The binder covered a largely helical patch of a YgiT-type zinc finger domain-containing protein from Syntrophobacterales. Aromatic and aliphatic side chains formed the middle of this surface, with acidic residues toward one side and lysines toward the other. Target and binder were modeled together, so every structure and binding outcome described here was computed, not measured.

Target sequence: MCFHQKVRCVCGKEEAYIFHKDNILPEEVVIEVFCPECSNRAEWNPEEMIRDGGWIIHYDMEIAEYFFKQKKISYRLTPEFIFDKEYCSWYGLSPHDIEENRRLSEEIAGIKHASLRDYYEAFRKRRIERVKELQKQGFRKAMDPH

Starting antibody Fv: VH: EVQLVESGGGLVQPGGSLRLSCAASEFNISKYAMSWVRQAPGKGLEWVSVIFRRGGTLYADSVKGRFTISRDNSKNTLYLQMNSLRAEDTGVYYCARLDDLLLAYWGQGTLVTVSS VL: DIQMTQSPSSLSASVGDRVTITCQASQDNGVDANWYQQKPGKAPKLLIFDNTKLQTGVPSRFSASGSGTDFTFTISSLQPEDIATYYCHQYGFYSETFGQGTRLEIK

The two are predicted to dock like this:
Amino acid sequence: MCFHQKVRCVCGKEEAYIFHKDNILPEEVVIEVFCPECSNRAEWNPEEMIRDGGWIIHYDMEIAEYFFKQKKISYRLTPEFIFDKEYCSWYGLSPHDIEENRRLSEEIAGIKHASLRDYYEAFRKRRIERVKELQKQGFRKAMDPH
Amino acid sequence: EVQLVESGGGLVQPGGSLRLSCAASEFNISKYAMSWVRQAPGKGLEWVSVIFRRGGTLYADSVKGRFTISRDNSKNTLYLQMNSLRAEDTGVYYCARLDDLLLAYWGQGTLVTVSS
Amino acid sequence: DIQMTQSPSSLSASVGDRVTITCQASQDNGVDANWYQQKPGKAPKLLIFDNTKLQTGVPSRFSASGSGTDFTFTISSLQPEDIATYYCHQYGFYSETFGQGTRLEIK
């Protein structure tokens, strides 16, 4: 399941849904957001901020690094990496994902006895199906102001 | 040298409250994430909470809703407010400073005993 | 979240012995292990981080390795000052997790 958070602009009048690439980040990773009318109030910092649809999202990059520390990634963690521009990306490391993977393991355990190759293909197909299911449910990036 | 000194531990009845303090010296507490870790008598280490530089917090499930981590940058002091205390909260409470998100510097600990 | 199980719970060895402690995570999600030393009556001390990296000032007789769910900590030649309890540690998604500890004693 793809996690998103509902965040209110600093003005208090506008709200957005913000999607995170790996579903492992807590709500505290978003310090503040600026709606299109409030965007000129932000002190722009590309090391901690991203623009999307006229919105500015300000991330706590320390929190982001804390949660990604358990992963060996070969590139620098950036706001662009965290933000999901298209739809929720699915990586399988949240507690929600761990529980779902456990259930899948149990569902396909019989296949493992017959073939390890078929077992790993069942996992891969299920992940593809999960992405398609999220797309059908209408999961999208943070709200665009039109 | 970096120093962390915990205080405020003591004996408290179940359901009671206690506030722990961690005084920092030789560094500015506002520049680092800070954590509490506890250890029941004769038992292992249990992570309790972290506060990040910009004020975001995380808690262990065993203490969510009962404990609050905070700090006062003007006093260079980290706090742990503990409410609705239970016998299983008994232990030595350490504060720690995170360097590169690792528990690199630890205080000496303060003992909390929750008993009737 | 992730649970860490250490073996053995306690260990007695002679000066100069090779000592091995193991730690098993409840599941593999690509997480490195860290190792802490706690001497009696003292705060814990970080020894090894990210599976294999020694913290500054830690003697080279300490080492660690591992992958997946299985992690190993080794003292190549036990010294008297190594009497302590040793803990493995990993980050979870919403918390941090320590193993239950291994008490090391000198014969």

Residues are numbered sequentially along each chain, and binder positions are marked VH or VL. Initially, CDR-H2 lay against target E62, I63 and Y66, CDR-H3 against E65, Y66 and K69, and the VL loops mainly against Y66, F67, K69, Q70 and K72. Each mutant was built from, and compared with, the incumbent, the best design up to that point.

## Mutant 1: VH R54K and VL Y94K

Put simply, VH R54K with VL Y94K was predicted to make the binder stick more tightly. In CDR-H2, lysine kept the arginine's salt bridge to target E48 and its packing against I31 and D60. In CDR-L3, the new lysine rested on target F67, as the tyrosine had, and also reached P26. Positive charge plausibly suited this acidic neighborhood, although neither swap could be credited separately. Both were carried forward.

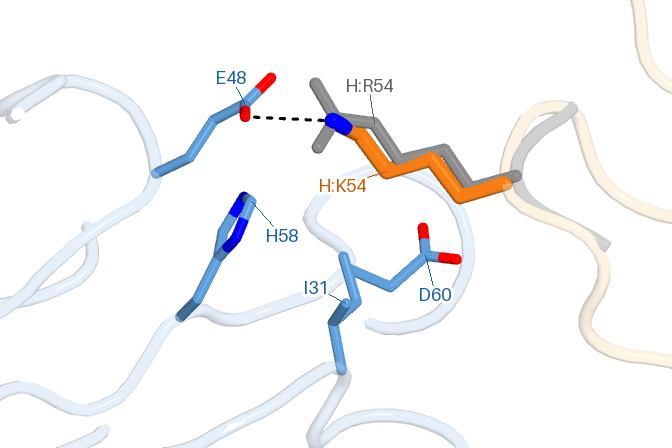
VH R54K near target I31, E48, H58 and D60, with the old side chain in gray, the new one in orange and target residues in blue. Here and below, any dashes link polar atoms that lie close in one sampled model; only those that persist from model to model count as bonds in the text.

## Mutant 2: VH K54H, VH G56A and VL S95F

The sequence containing VH K54H, VH G56A and VL S95F bound far more loosely in the prediction. It could not be placed reliably on the target, so its contacts were unknown. Histidine, being short and mostly neutral, would be a poor substitute in the salt bridge to target E48. The other swaps enlarged residues that had only grazed target I63 and Y66. Any of the three might have been responsible, and none was kept.

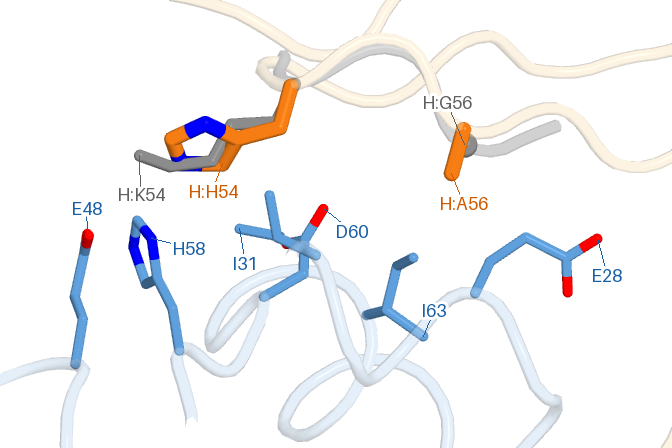
VH K54H and G56A with target E28, I31, E48, H58, D60 and I63.

## Mutant 3: VH L101F

Binding was modeled for VH L101F, and the result was a gain over the incumbent. This CDR-H3 leucine had lain against target E65, Y66 and K69; phenylalanine retained these contacts and extended to E62. The broader ring probably covered the helix more fully, outweighing the loss of a backbone hydrogen bond between VL G92 and target Q70. This mutant became the incumbent.

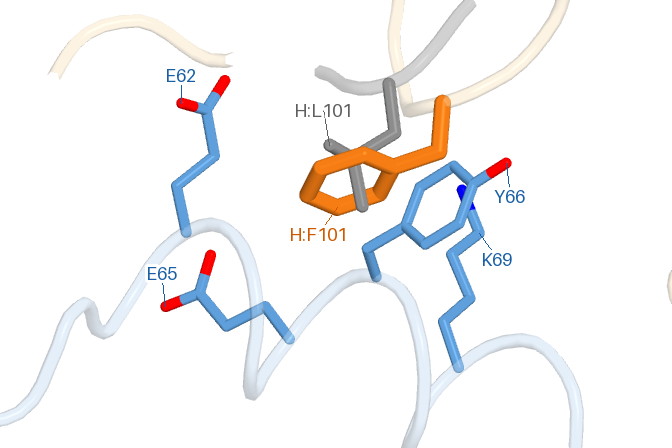
VH L101F beside target E62, E65, Y66 and K69.

## Mutant 4: VL E96Q

VL E96Q made the binder stick less tightly in the model. The CDR-L3 glutamate had formed a hydrogen bond with target Y66, whereas glutamine hardly met that residue, and VL K94 also lost contact with target P26. A carboxylate accepts hydrogen bonds more strongly than an amide, which may have mattered in this background. Glutamate was retained.

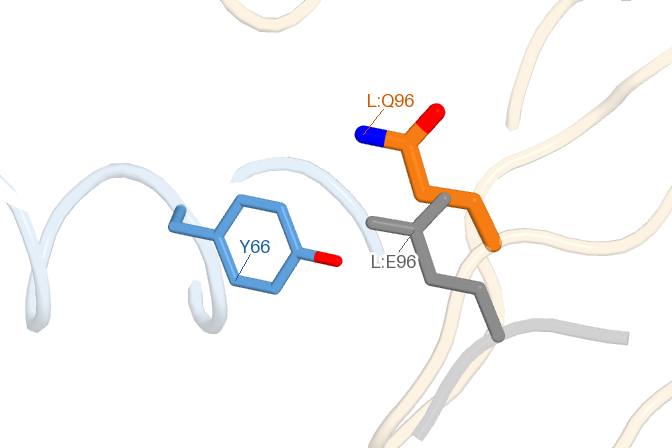
VL E96Q next to target Y66.

## Mutant 5: VH K54R and VL Y91M

The sequence containing VH K54R and VL Y91M was predicted to bind much more loosely. The restored arginine engaged target I31, D60 and E48 just as lysine had, and the CDR-L3 methionine touched Y66 and Q70 just as tyrosine had. The contacts therefore did not explain the loss, and the pair was discarded.

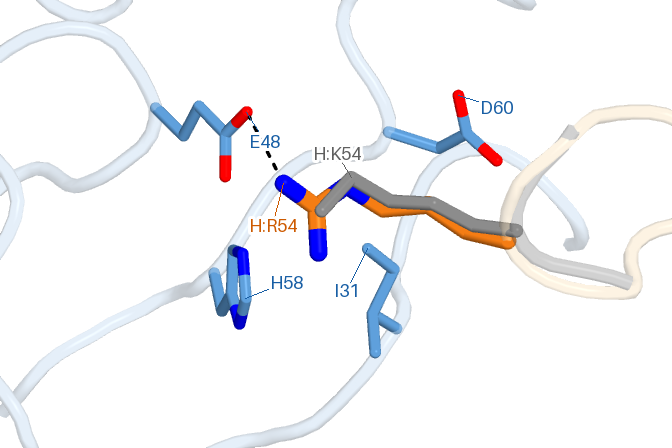
VH K54R with target I31, E48, H58 and D60.

## Mutant 6: VH G56I

For VH G56I, the computed result was a large loss relative to the incumbent. Glycine had only brushed target I63, while isoleucine packed against both I63 and E28. These added contacts gave no reason for the decline, though a branched side chain may have been hard to accommodate in CDR-H2 as it then stood. The incumbent was unchanged.

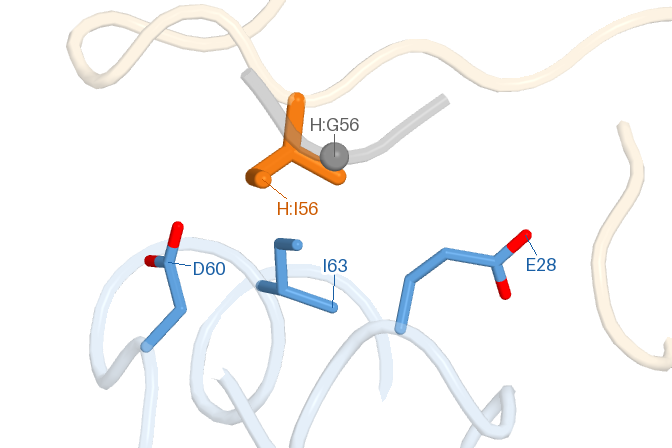
VH G56I near target E28, D60 and I63.

## Mutant 7: VH G56I, VH L58F and VL G92Y

Together, VH G56I, VH L58F and VL G92Y were predicted to make the binder stick more tightly. VH I56 again met target E28 and I63. VH F58 now shared both partners while keeping the leucine's contact with F67. VL Y92, like the glycine before it, scarcely touched target Q70, but neighboring VL F93 gained a backbone hydrogen bond to that residue. Packing was lost between VH F101 and target K69, VL F93 and target N23, and VL K94 and target P26.

The isoleucine and phenylalanine may have formed a continuous nonpolar surface over target I63. Since G56I alone had been harmful, the gain evidently depended on one or both accompanying swaps. All three entered the incumbent.

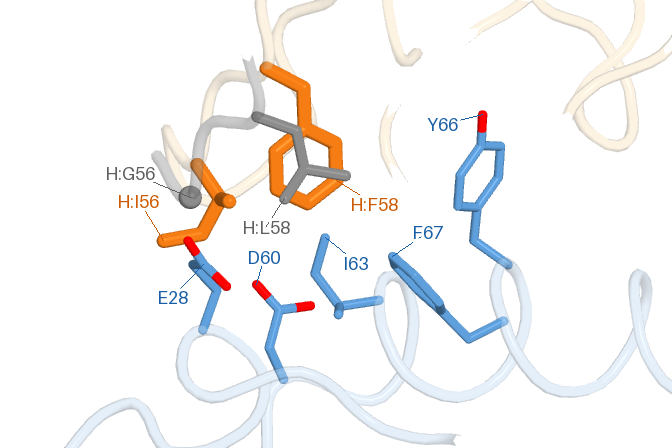
VH L58F and G56I with target E28, D60, I63, Y66 and F67.

## Mutant 8: VL F93G

The sequence containing VL F93G bound with about the same predicted tightness. Removing the ring ended its packing on target F67, but the backbone hydrogen bond to Q70 survived. This CDR-L3 position thus appeared to contribute mainly through its main chain. The incumbent stayed in place.

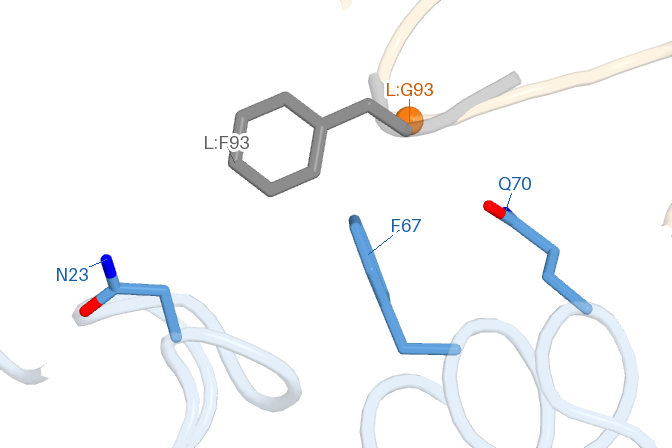
VL F93G near target N23, F67 and Q70.

## Mutant 9: VH L102D, VL Y91M and VL E96Q

Modeling VH L102D with VL Y91M and VL E96Q showed a large loss of binding. VH 102 and VL 96 gave up their faint contacts with target K69 and Y66, respectively, and VL M91 kept Y66 but lost Q70. In CDR-H3, D100 traded its backbone hydrogen bond to target K69 for a salt bridge, and F101 shifted from target E62 toward Q70. VH F58 also left target I63. These scattered changes suggested a poorer overall fit, and the swaps were dropped.

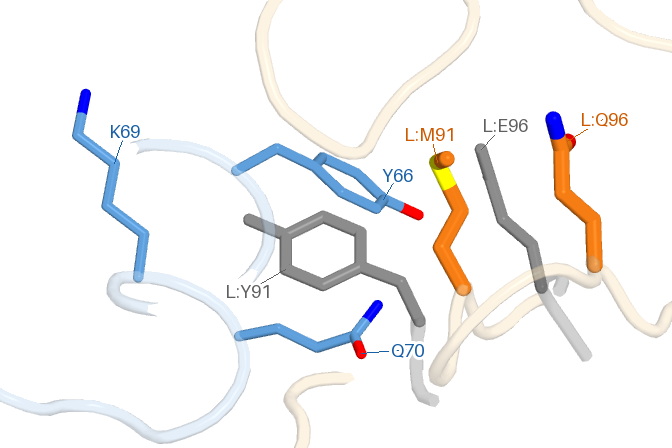
VL Y91M and E96Q with target Y66, K69 and Q70.

## Mutant 10: VL Y91M

On its own, VL Y91M left the binder sticking about as before in the prediction. Methionine kept target Y66 and exchanged Q70 for K69. VH F101 regained target K69, while the VH D100 hydrogen bond to K69 and the VL V31 contact with Q70 disappeared. A flexible nonpolar chain could apparently replace the ring here, so this swap alone did not account for the preceding loss. Tyrosine was kept.

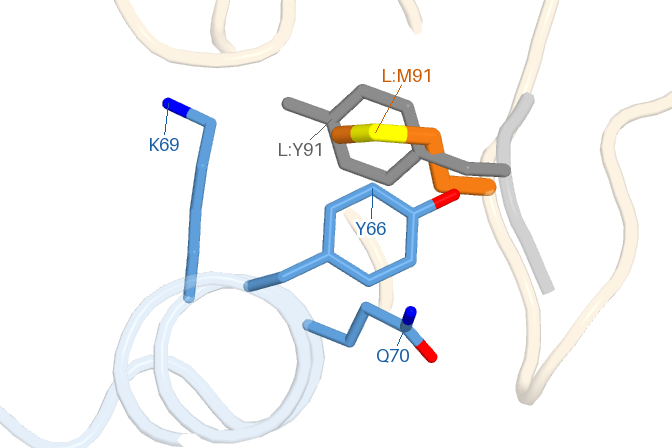
VL Y91M beside target Y66, K69 and Q70.

## Mutant 11: VL N29E, VL D50P and VL E96Q

The sequence containing VL N29E, D50P and E96Q was computed to bind far more loosely. In CDR-L1, glutamate replaced a marginal contact to target Q70 with a salt bridge to K71, and VH F101 picked up target K69. However, proline abolished the salt bridge from VL D50 to K69 and may have distorted CDR-L2. VL 96 remained at the fringe of target Y66. The proline was a plausible cause, but it was not isolated, and all three were rejected.

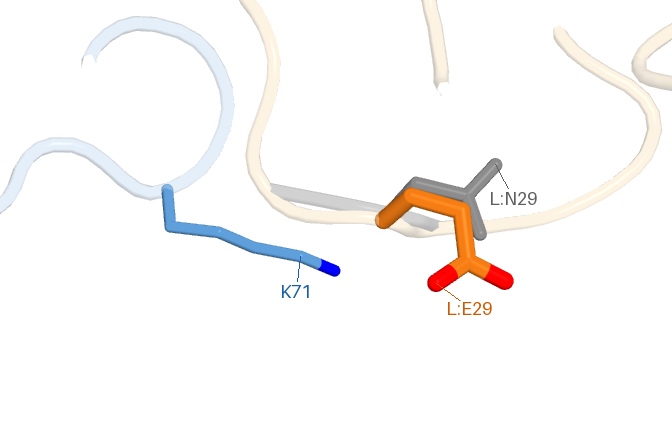
VL N29E next to target K71.

## Mutant 12: VL D32W and VL F93I

For VL D32W with F93I, predicted binding was on a par with the incumbent. Tryptophan gave up the CDR-L1 salt bridge to target K72, but lay against K69 and K72 and formed a hydrogen bond to the K69 backbone. Contact with the long lysine side chains may have compensated for the lost charge pair. VL I93, like the earlier glycine, lost target F67 while preserving the backbone bond to Q70. Neither swap was adopted.

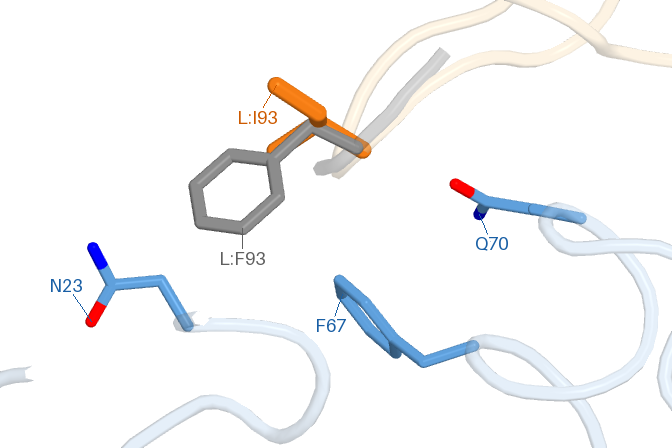
VL F93I near target N23, F67 and Q70.

## Mutant 13: VH D100S, VH A104V and VL V31A

Put simply, VH D100S, VH A104V and VL V31A left the modeled binder sticking much as before. Serine preserved the backbone hydrogen bond to target K69, suggesting that the CDR-H3 aspartate's charge was dispensable. VH 104 made no lasting target contact in either form, and VL A31 largely withdrew from target Q70 without evident cost. The incumbent was retained.

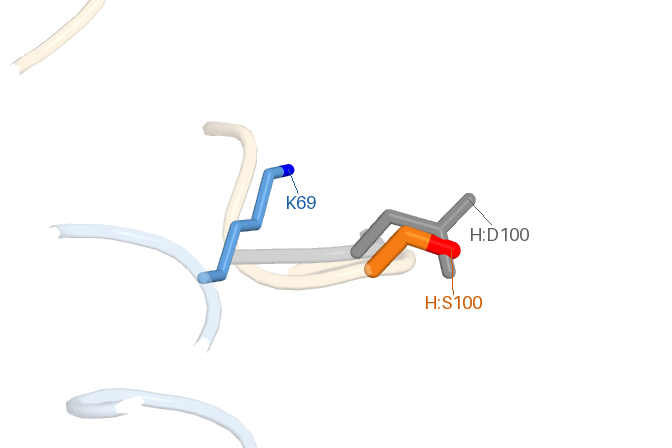
VH D100S beside target K69.

## Mutant 14: VH L102D, VL V31A and VL E96Q

The sequence containing VH L102D, VL V31A and VL E96Q bound with essentially unchanged tightness in the model. VH D102 formed a salt bridge with target K69, which leucine had only grazed. VL A31 loosened its contact with target Q70, and VL Q96, like the incumbent's glutamate, hardly reached Y66. VH F101 gained packing on target K69, VL D32 gained packing on K72, and VL N29 made a backbone hydrogen bond to K71. These additions brought no net advantage, and the mutant was set aside.

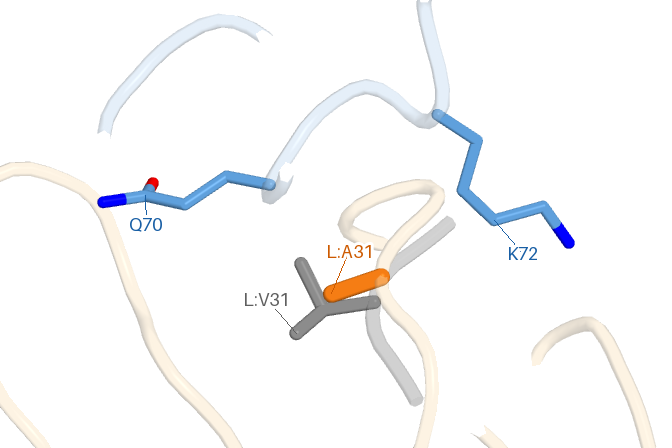
VL V31A near target Q70 and K72.

## Mutant 15: VH L102D

Binding was computed for VH L102D alone, and the result was a loss relative to the incumbent. The salt bridge to target K69 formed again, as did the backbone bond between VL N29 and target K71, so the contacts did not explain the decline. Stripping water from another carboxylate near VH D100 and VL D50 may have cost more than the bridge returned, a penalty the previous mutant's other swaps could have offset. Leucine was kept.

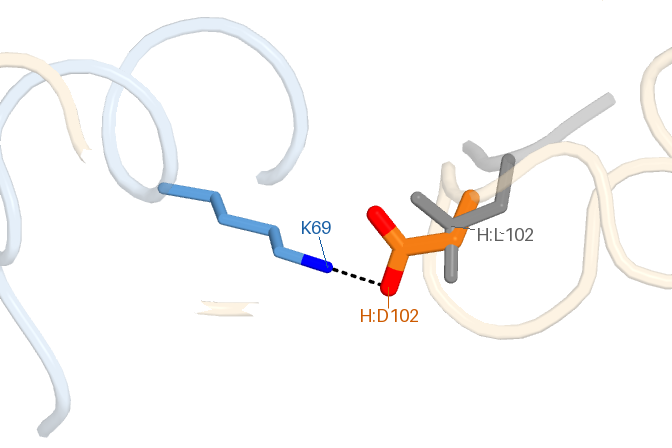
VH L102D next to target K69.

## What the target favored

Mutant 7 was the best design overall and was predicted, with a confidently modeled interface, to bind far better than the starting Fv. It carried VH R54K, G56I, L58F and L101F, together with VL G92Y and Y94K.

Final sequence: VH: EVQLVESGGGLVQPGGSLRLSCAASEFNISKYAMSWVRQAPGKGLEWVSVIFRKGITFYADSVKGRFTISRDNSKNTLYLQMNSLRAEDTGVYYCARLDDFLLAYWGQGTLVTVSS VL: DIQMTQSPSSLSASVGDRVTITCQASQDNGVDANWYQQKPGKAPKLLIFDNTKLQTGVPSRFSASGSGTDFTFTISSLQPEDIATYYCHQYYFKSETFGQGTRLEIK

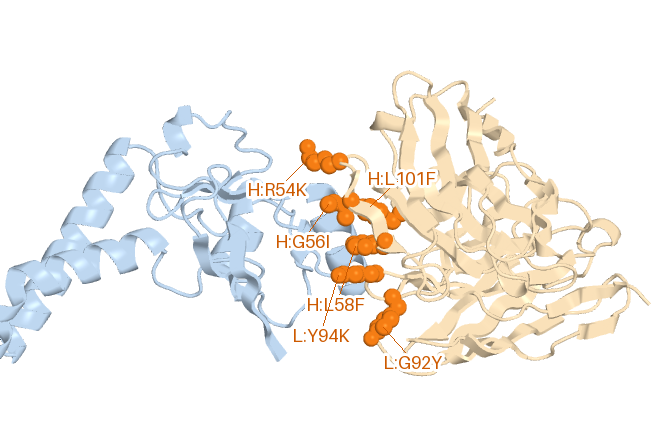
The final complex, with the target in pale blue, the binder in pale orange and side chains that differ from the start as orange spheres.

The predictions favored broad nonpolar coverage of the target helix. VH F52 lay on target E62, I63 and Y66, VH I56 and F58 on E28 and I63, and VH F101 on E62, E65 and Y66. Only the phenylalanine at VH 101 was shown to help on its own. VL 91 accepted tyrosine or methionine against target Y66 in the final background, and VL 93 tolerated smaller side chains while its backbone held Q70.

Around this center, the favored design matched the target's charges. VH R53, VH K54 and VL K94 paired with target E62, E48 and E28, while VL D50 and D32 paired with K69 and K72, although tryptophan also appeared acceptable at VL 32.

The predictions argued against isoleucine at VH 56 without its accompanying swaps, aspartate alone at VH 102, and glutamine at VL 96 where glutamate bonded to target Y66. Histidine at VH 54 and proline at VL 50 were suspect, but appeared only in combinations. An extra contact or salt bridge did not by itself ensure tighter predicted binding.